Fitting a minibinder to an MrcB family protein

How can one binder surface suit charged side chains, exposed backbone and oily patches all at once? This site, on an MrcB family domain-containing protein from Gammaproteobacteria, sets loops bearing glycine, arginine and lysine beside aromatic and aliphatic groups. A partner must cover nonpolar surface while compensating polar groups for the water they lose.

Target: MPLNTVKEICSLQNHYSPENTNEMKRRGILIREDFSSYIKSNLPDINQSMGLRYDDICVEGKDGVGRKTDVPWVRFYSLSRSKSATDGWYCVYLFRADAKGVYLSLGHGSTRFENGSFVPRSKVEMDALNKWGFELVKHKFDESKGHIREINSGSTRTLGRSYENAVAVSKYYPLDSLPSAEVLSQDIRDFSEMLDIIYQEEDLGRAPEQEDRMVADAKCQYRANSGRQGYGLTGKERRIIELYAMDMATQRLKSLGHKTKDVSGNSSFDIMAKTDDVEFYVEVKGTTSGLGTVLLTYNEVELHKDVYPNNYLIVVYEIDLNRSVEPALASGGKVEMYHPWKINEANLKPINYEYKL

Starting binder, 90 residues: NAEEILEAFLFELMEFFYQFMIEERDDFGDDDDDDGFGDLDKEEILKLFRKFLKNFIEEFPEFQELLEEFGIDPEEFIEFIVELFKKLYL

Backbone model:
């Protein structure tokens, strides 16, 4: 039954249309119902292979909403850990657009939800996720079982090709040499064990190294500041956020009784704050994200080490950026103050090096 | 309240609309020198969203039955959701 379903899905890929033709309606039934039901029938084995740790393992098949995709899929996943296929880790069957076969993959979503919209993860971030996932499960990676690191979706379309960048371990089933049902069942158990390893690490609060994420973010910020077109914040938008954060920080410092002066244009810090002949050096960081890691220059770090305890770090975070108007409008945000701000070397990671030739 | 329910519904649709936009833009032949998401003006986004909603309603007859049960014309529903999307996201 599962092998005949796979064969029919692959055959219908030769009749792919973005429109919901009779062939695409049949493919949809096979994806959303028949093959999904086969995977659901394996849920006892999946849960057992995952150590019975999860009470929310679900199965979902998708063939495109509003437009049929050229790479339909069926996944199994923890609902709380991956509410949608765009985020979190799961196991997924990816049917090649060119009808040549299907992959079983240990993969993850490729977007983040920020500021009321979906934002694609950068290639660097995707590579870091893939590397992280693979390193966790590599003791179970076995080339003699057909495990591979890369897939070919057979698609020339953006969405279909994007799946190629979102996998850590895969197994290919060519249509002309499909394995036995017993091998399919064993592969489900093997991939379930790998998924469990990922989920256990995430449950412990572990994630790709902070430095890899900071490098990806710095590259995105560099592109925006250089005036290059890119997804995310533009140089103008980044400047709007910085000015808004400066204003909020200034108001907070004034509410504490300080007189303030904006020195950001010509100093290694942003605000000079004074009370009764005592000067405080203030660093201001603004973000649309939550409270977390901030980027510092070498000069900022050295200054704040030297002036401690007469200093502040002020982070204005969760700033709302309304891009539907020109110029974009910043609003909201929360203020977190660190005073005195003591820089702990253990909390610093360099992200750029200057290499003299 | 009804506005909160409709906003939650629209939010759930936004994932599917994001994917729909990606697929539609492939058909426009976007230049590979871009980051893959060139600027779309408001009218282009609204046109795509209407197309998406029409296709969504056609694909889910149980949703059409729900609209009929409440006496709601599908075209009027589409325009109402389009105006809500415009207010909240554009």
């Amino acid at each position: 039954m599962p092998l005949n379903t796979v064969k029919e899905i692959c055959s219908l890929q030769n009749h792919y249309s973005p429109e919901n033709t009779n062939e695409m309606k049949r493919r949809g039934i096979l994806i959303r119902e028949d093959f999904s039901s086969y995977i659901k029938s394996n849920l006892p084995d999946i849960n057992q292979s995952m150590g019975l740790r999860y009470d929310d393992i679900c199965v979902e098949g998708k063939d495109g909403v509003g437009r049929k995709t050229d790479v339909p899929w069926v996944r199994f996943y923890s609902l709380s850990r991956s509410k949608s296929a765009t985020d979190g880790w799961y196991c997924v069957y990816l049917f090649r657009a060119d009808a040549k076969g299907v992959y079983l993959s240990l993969g993850h979503g490729s977007t983040r939800f920020e500021n009321g919209s979906f934002v694609p993860r950068s290639k660097v971030e995707m590579d870091a996720l893939n590397k992280w996932g693979f390193e966790l499960v590599k003791h179970k990676f076995d080339e003699s079982k057909g495990h591979i690191r890369e897939i070919n979706s057979g698609s020339t379309r953006t969405l279909g090709r994007s799946y190629e960048n979102a996998v850590a371990v895969s197994k290919y089933y060519p249509l002309d040499s499909l394995p036995s049902a017993e091998v399919l069942s064993q592969d489900i158990r093997d991939f379930s064990e790998m998924l469990d390893i990922i989920y256990q690490e995430e449950d412990l609060g572990r994630a790709p190294e902070q430095e890899d994420r900071m490098v990806a973010d710095a590259k995105c910020q560099y592109r925006a500041n250089s005036g290059r077109q890119g997804y995310g914040l533009t140089g103008k938008e980044r400047r709007i956020i910085e000015l808004y954060a400066m204003d909020m920080a200034t108001q907070r410092l004034k509410s504490l009784g300080h007189k303030t002066k904006d020195v950001s244009g010509n100093s290694s810090f942003d605000i000079m704050a004074k009370t009764d002949d005592v000067e405080f050096y203030v660093e201001v960081k603004g973000t649309t994200s939550g409270l977390g890691t901030v980027l510092l220059t070498y000069n900022e770090v050295e200054l704040h080490k030297d002036v401690y305890p007469n200093n502040y770090l002020i982070v204005v975070y969760e700033i709302d950026l309304n891009r539907s108007v020109e110029p974009a409008l910043a609003s909201g945000g929360k203020v977190e103050m660190y005073h005195p701000w003591k820089i702990n070397e253990a909390n610093l990671k360099p992200i750029n090096y200057e290499y003299k030739l | 309240n009804a506005e909160e329910i409709l906003e939650a519904f629209l939010f759930e649709l936004m994932e599917f609309f994001y994917q729909f936009m990606i697929e539609e833009r492939d058909d426009f032949g976007d230049d590979d020198d871009d980051d893959g998401f060139g600027d779309l003006d408001k009218e282009e986004i609204l046109k795509l969203f209407r197309k998406f909603l029409k296709n969504f309603i056609e694909e889910f007859p149980e949703f059409q039955e729900l609209l009929e049960e409440f006496g709601i014309d599908p075209e009027e529903f589409i325009e109402f959701i389009v105006e809500l999307f415009k207010k909240l996201y554009l």

The structures and binding outcomes described here all come from computation, not measurement. Each mutant is built on the running best and compared with it, beginning with the starting binder.

Mutant 1. What do Glu23Leu and Asn55Thr do? Glu23, in the binder's first helix, forms a salt bridge and a backbone hydrogen bond with target Arg157, and lies against target Arg67 and Leu159, near the like-charged Asp70. Asn55, in the second helix, hydrogen-bonds to the backbone of target Gly66. Prediction: The mutant is expected to be a weaker binder and is discarded. It cannot be placed reliably on the target, so lost polar bonding is only a plausible cause.

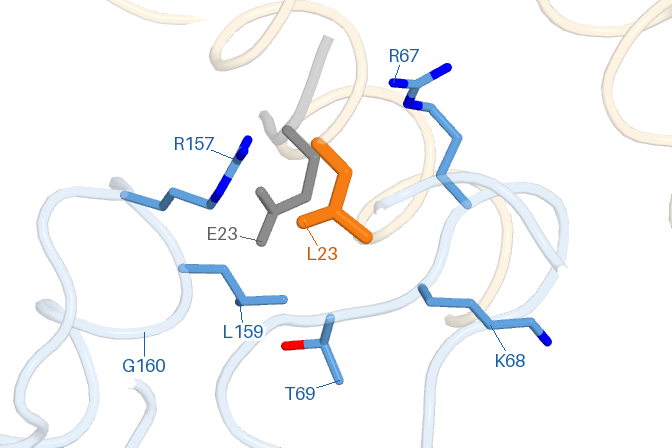
Glu23Leu near target Arg67, Arg157 and Leu159, with the old side chain gray, the new one orange and target residues blue. These views use one predicted model apiece and draw its polar contacts as dashes; a bond that most other predictions lack is treated as absent in the text.

Mutant 2. How do Tyr18Phe and Glu23Gln fare? Both alter the first helix, removing a hydroxyl from the ring that meets target Thr111 and Phe118, and the charge that pairs with target Arg157. Prediction: The modelled interaction gets weaker, and the starting binder stays. Again no dependable pose emerges. Both replacements of binder Glu23 remove its charge, suggesting that it matters, though neither is tested alone.

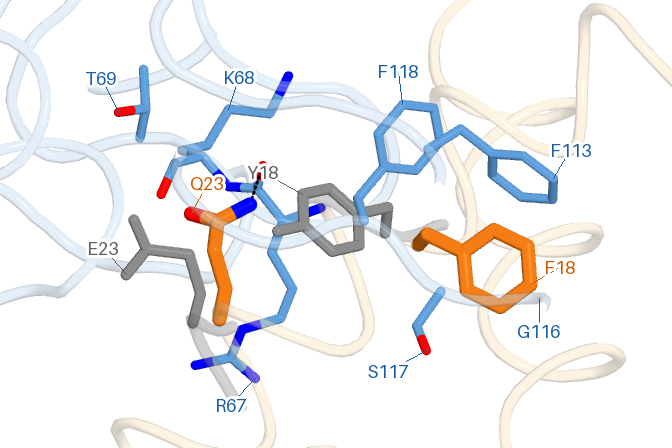
Glu23Gln and Tyr18Phe with target Arg67, Phe113 and Phe118.

Mutant 3. What follows from Asn55His and Phe60Tyr? Binder Asn55 bonds to the backbone of target Gly66, while Phe60, in a binder loop, only grazes target Val65. Prediction: The pair is computed to be unfavorable and is dropped. His55 still touches target Gly66 but lacks the hydrogen bond, and Tyr60 remains peripheral. The histidine ring may reach that backbone less well than the compact amide.

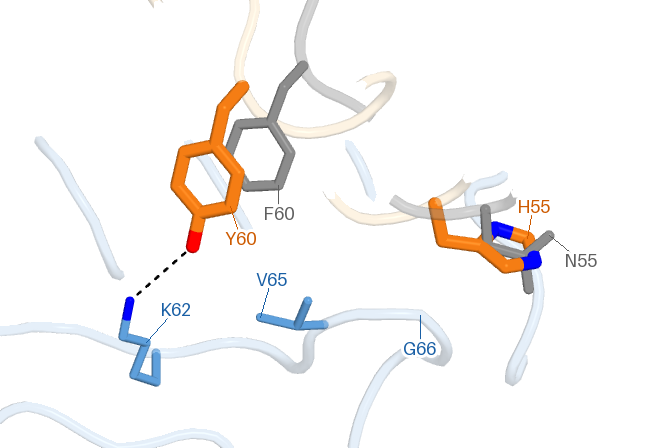
Asn55His and Phe60Tyr beside target Lys62, Val65 and Gly66.

Mutant 4. What is the effect of Asp35Asn, in a binder loop, and Phe70Leu, in the third helix? Neither original residue contacts the target consistently. Prediction: Modelled binding is about the same, so the running best stands. The pose shifts, but the replacements also lack lasting contacts, which probably explains the indifference.

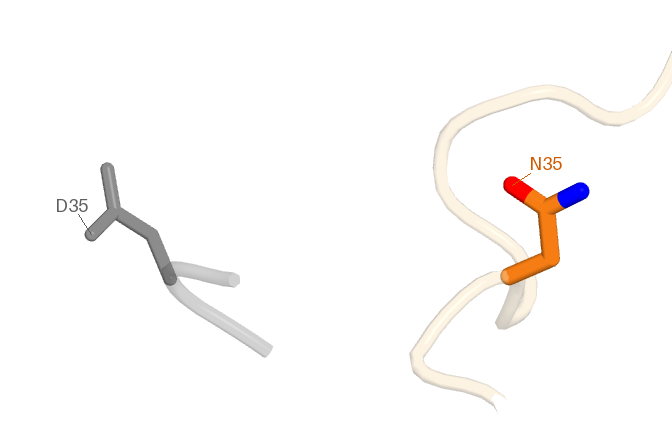
Asp35Asn, with the old binder overlaid on the new pose and no target residue near enough to draw.

Mutant 5. How does the binder respond to Phe16Asp, Phe20Tyr and Asp33Glu? In its first helix, Phe16 rests against target Lys62 and Val65, and Phe20 against target Gly66 and Arg67. Its loop residue Asp33 has no regular partner. Prediction: This is expected to be a stronger binder and becomes the running best. Asp16 forms a salt bridge with target Lys62 while still touching Val65. Tyr20 keeps the old ring's contacts, Glu33 stays unengaged, and binder Tyr89 reaches target Phe113. Giving the lysine a countercharge is a likely benefit, although the mutations are not separated.

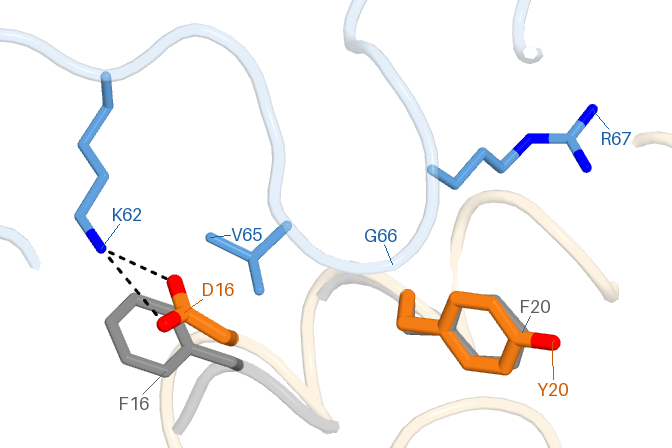
Phe20Tyr and Phe16Asp with target Lys62, Val65, Gly66 and Arg67.

Mutant 6. What comes of Phe28Lys, in the first helix, with the loop mutations Asp31Tyr and Asp35Asn? None of the original side chains holds a steady target contact. Prediction: The mutant is roughly level by the score and is not kept. The pose shifts and Tyr31 meets target Thr158, so an added contact need not bring a net gain.

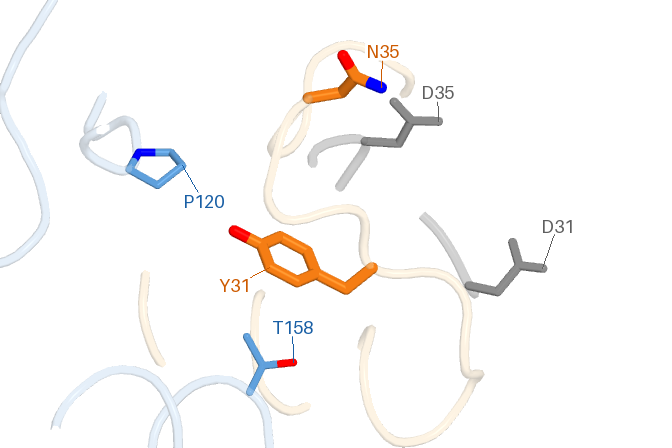
Asp31Tyr and Asp35Asn near target Pro120 and Thr158, with the old binder overlaid on the new pose.

Mutant 7. What if Asp31Tyr accompanies Glu15Ile? Binder Asp31 is unengaged, while Glu15, in the first helix, touches target Thr86 and hydrogen-bonds to the backbone of target Ala85. Prediction: The modelled interaction gets stronger, and both mutations are carried forward. Ile15 settles against target Ser84 and Phe118, and binder Phe11 now reaches that ring too. Tyr31 makes no persistent contact. Nonpolar packing around target Phe118 may outweigh the lost hydrogen bond, though a contribution from Tyr31 cannot be excluded.

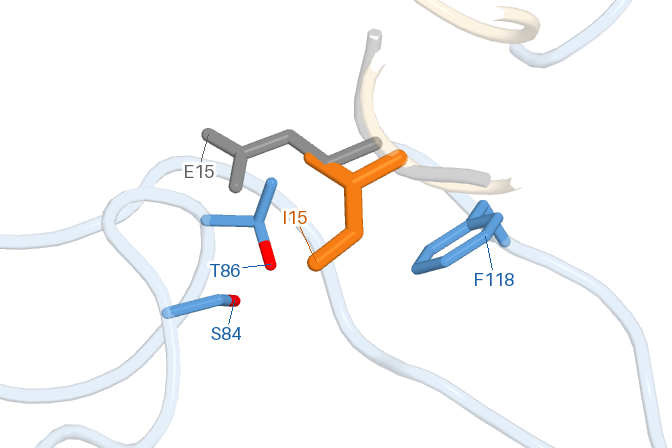
Glu15Ile among target Ser84, Thr86 and Phe118, with the old binder overlaid on the new pose.

Mutant 8. How do Met14Val, Ile15Met and Phe60Arg compare with the running best? Met14 and Ile15, in the first helix, both meet target Phe118, while binder Phe60 brushes target Arg32 and Val65. Prediction: The combination is inferior by the score and is set aside. In a shifted pose, Val14 and Met15 still reach target Phe118, Met15 also touches target Ser84 and Thr86, and Arg60 merely skims target Val65. These contacts do not explain the decline.

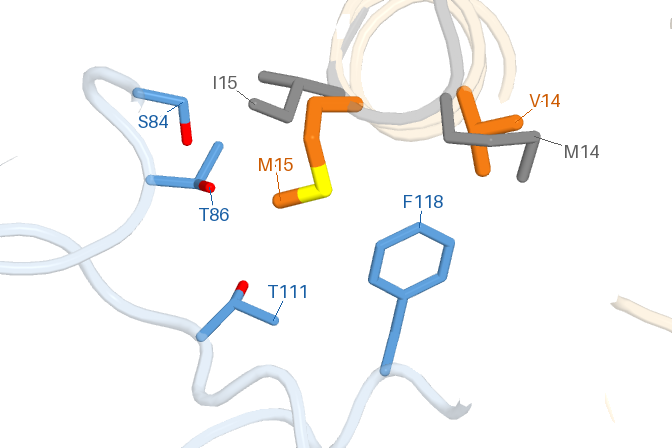
Ile15Met and Met14Val near target Ser84, Thr86 and Phe118, with the old binder overlaid on the new pose.

Mutant 9. What happens with Tyr20Phe and Asp26Glu? Binder Tyr20 covers target Gly66 and Arg67. Asp26, further along the first helix, hydrogen-bonds to both the backbone and side chain of target Thr158. Prediction: Computed binding is essentially unchanged, and neither mutation is adopted. Phe20 preserves the packing, while Glu26 preserves the hydrogen bonding and also touches target Arg157. Apparently either ring and either acid can serve.

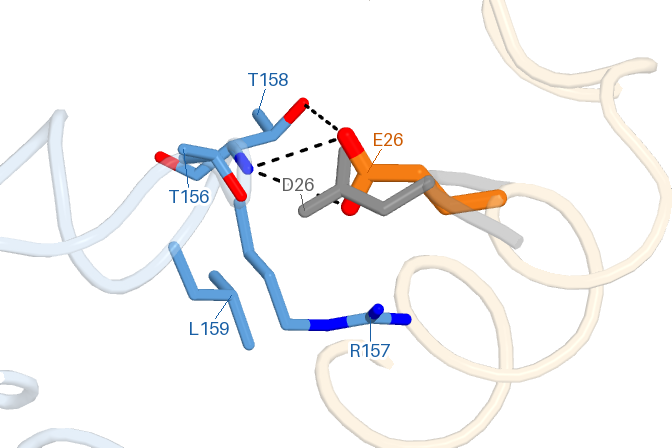
Asp26Glu beside target Arg157, Thr158 and Leu159.

Mutant 10. What do Asn55Asp and Glu59Leu do in the second helix? Both original residues hydrogen-bond to the backbone of target Gly66, and Glu59 also touches target Asn20 and forms a salt bridge with target Lys68. Prediction: A far weaker binder is expected, and the running best remains. Asp55 still touches target Gly66. Leu59 lies along target Gly66, Arg67 and Lys68 and makes a backbone hydrogen bond with target Asn20. The salt bridge and the bonds to Gly66 are gone, however, and the new contacts seem a poor substitute.

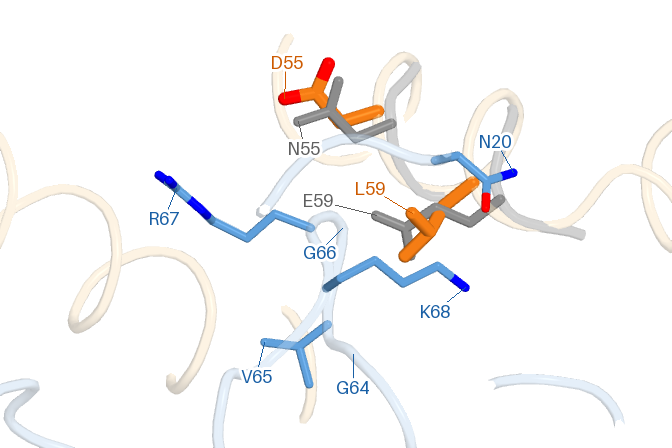
Glu59Leu and Asn55Asp near target Asn20, Gly66 and Lys68, with the old binder overlaid on the new pose.

Mutant 11. How do Phe11Tyr, Tyr20His, Ile22Asn and Phe56Met fare together? In the first helix, Phe11 meets target Phe113 and Phe118, Tyr20 meets target Gly66 and Arg67, and Ile22 meets target Thr158. In the second, Phe56 covers target Val65. Prediction: The set is computed to be strongly unfavorable and is rejected. The pose shifts, Tyr11 loses target Phe118, His20 loses target Arg67, and Asn22 disengages, while Met56 retains target Val65. Despite some new contacts elsewhere, the more polar side chains probably erode packing along the first helix.

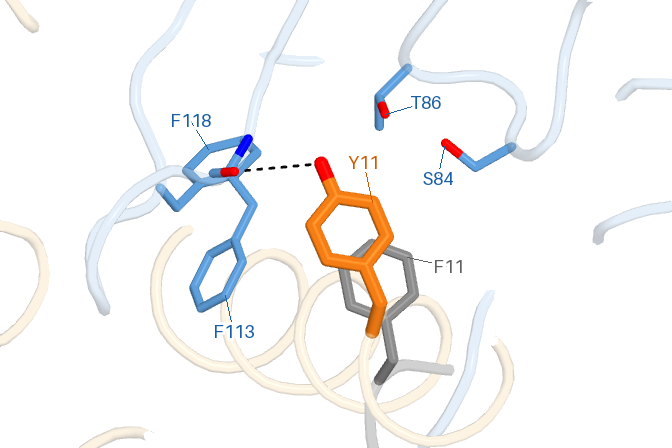
Phe11Tyr with target Ser84, Thr86, Phe113 and Phe118.

Mutant 12. What results from Phe37Arg, Gly38Asp, Phe52Tyr and Glu59Tyr? Binder loop residues Phe37 and Gly38 lack stable contacts. In the second helix, Phe52 lies against target Val65 and Gly66, and Glu59 pairs with target Lys68. Prediction: The modelled interaction gets much weaker, so nothing is retained. Arg37 grazes target Val119, Asp38 is unengaged, and Tyr52 keeps the old contacts. Tyr59 still hydrogen-bonds to the backbone of target Gly66 but cannot form the salt bridge. That loss, shared with mutant 10, points to the charge at position 59 without proving its role.

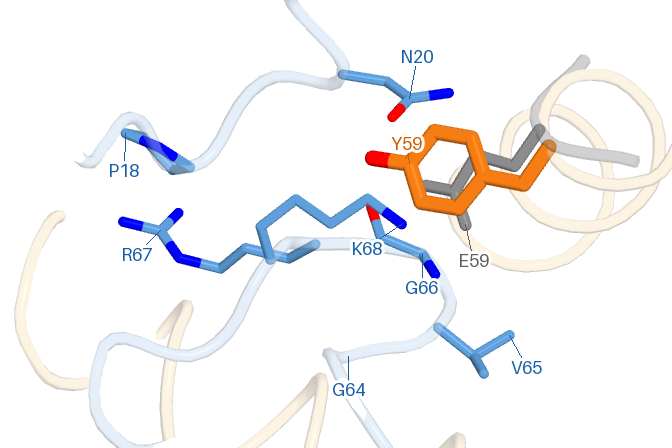
Glu59Tyr near target Asn20, Val65, Gly66 and Lys68.

Mutant 13. What follows from Glu24Leu, Asp41Glu, Phe56Leu and Phe60Arg? Glu24, in the first helix, forms a salt bridge with target Arg67, and binder loop residue Asp41 is unengaged. Binder Phe56 covers target Val65, while Phe60 lightly touches target Arg32 and Val65. Prediction: The mutant is superior by the score and becomes the running best. The pose shifts, Leu24 lies against target Arg67, Leu56 keeps target Val65, and Glu41 remains free. Arg60 forms a salt bridge with target Asp63, despite the nearby positive charges of target Arg32 and Lys68. Binder Asn55 loses its hydrogen bond, which is thus dispensable here. The new bridge may help, but Arg60 lacks it in mutant 8, so its value probably depends on the accompanying mutations.

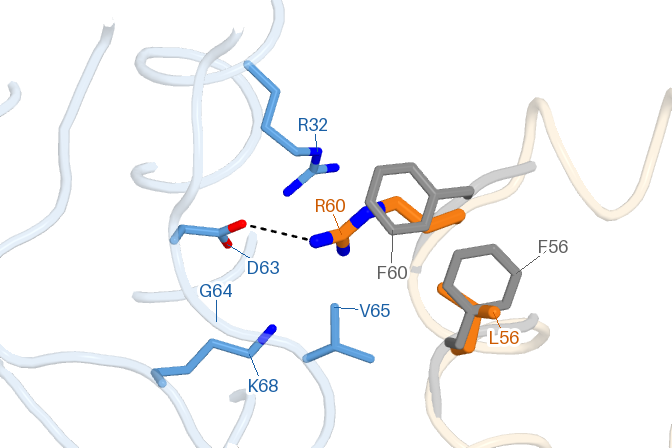
Phe60Arg and Phe56Leu near target Arg32, Asp63, Val65 and Lys68, with the old binder overlaid on the new pose.

Mutant 14. What is the effect of Tyr18Asn and Asp26Ser in the first helix? Tyr18 contacts target Thr111, Phe118 and Tyr231, while Asp26 touches target Arg157 and hydrogen-bonds to target Thr158. Prediction: Computed binding is far weaker, and the pair is discarded. No trustworthy pose is available. The smaller side chains may forfeit both aromatic packing and hydrogen bonding, but their separate effects are unknown.

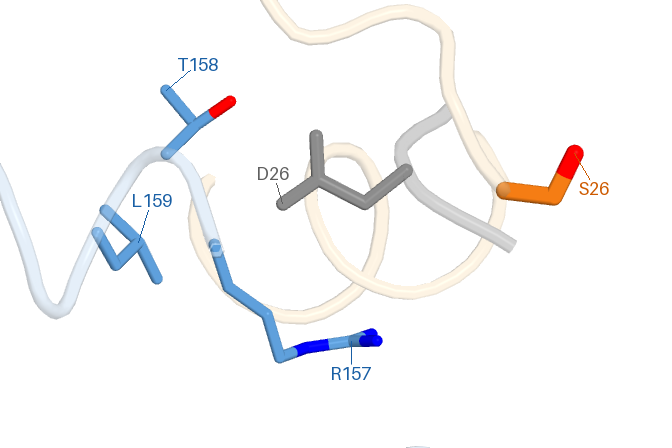
Asp26Ser with target Arg157, Thr158 and Leu159.

The overall best is mutant 13, which carries Glu15Ile, Phe16Asp, Phe20Tyr, Glu24Leu, Asp31Tyr, Asp33Glu, Asp41Glu, Phe56Leu and Phe60Arg. Its interface is modelled with confidence, and its predicted binding is far stronger than that of the starting binder.

Final binder: NAEEILEAFLFELMIDFYQYMIELRDDFGDYDEDDGFGDLEKEEILKLFRKFLKNLIEERPEFQELLEEFGIDPEEFIEFIVELFKKLYL

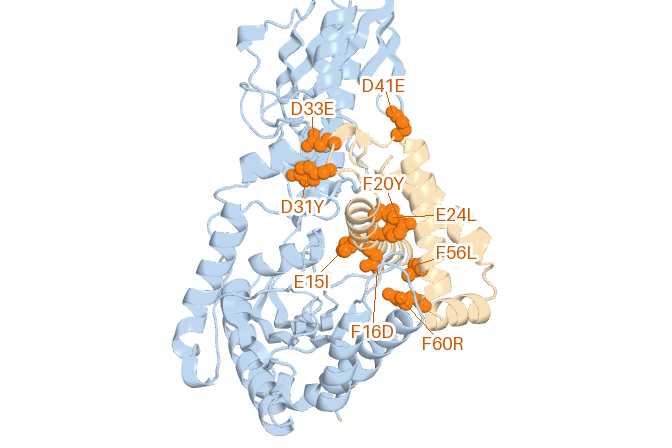
The final complex, with the target pale blue, the binder pale orange and side chains that differ from the start as orange spheres.

What does this target want? Because the mutations come in groups, individual preferences are inferences. The predictions favor nonpolar or aromatic side chains at binder positions 11, 14, 15 and 18 around target Phe118, and isoleucine at 22 against target Thr158 and Leu159. They also favor phenylalanine or tyrosine at 20 over target Gly66 and Arg67, and hydrophobic residues at 52 and 56 on target Val65.

Around this packing, the models favor binder acids at 16 for target Lys62, at 23 and 27 for target Arg157, at 26 for target Thr158, and at 59 for target Lys68. Binder Arg60 can pair with target Asp63 in the design with leucines at 24 and 56. The predictions argue against neutralizing positions 23 or 59, shrinking 18 and 26 together, or making the first helix's packing face more polar, and they show no clear benefit from mutating only residues outside the interface.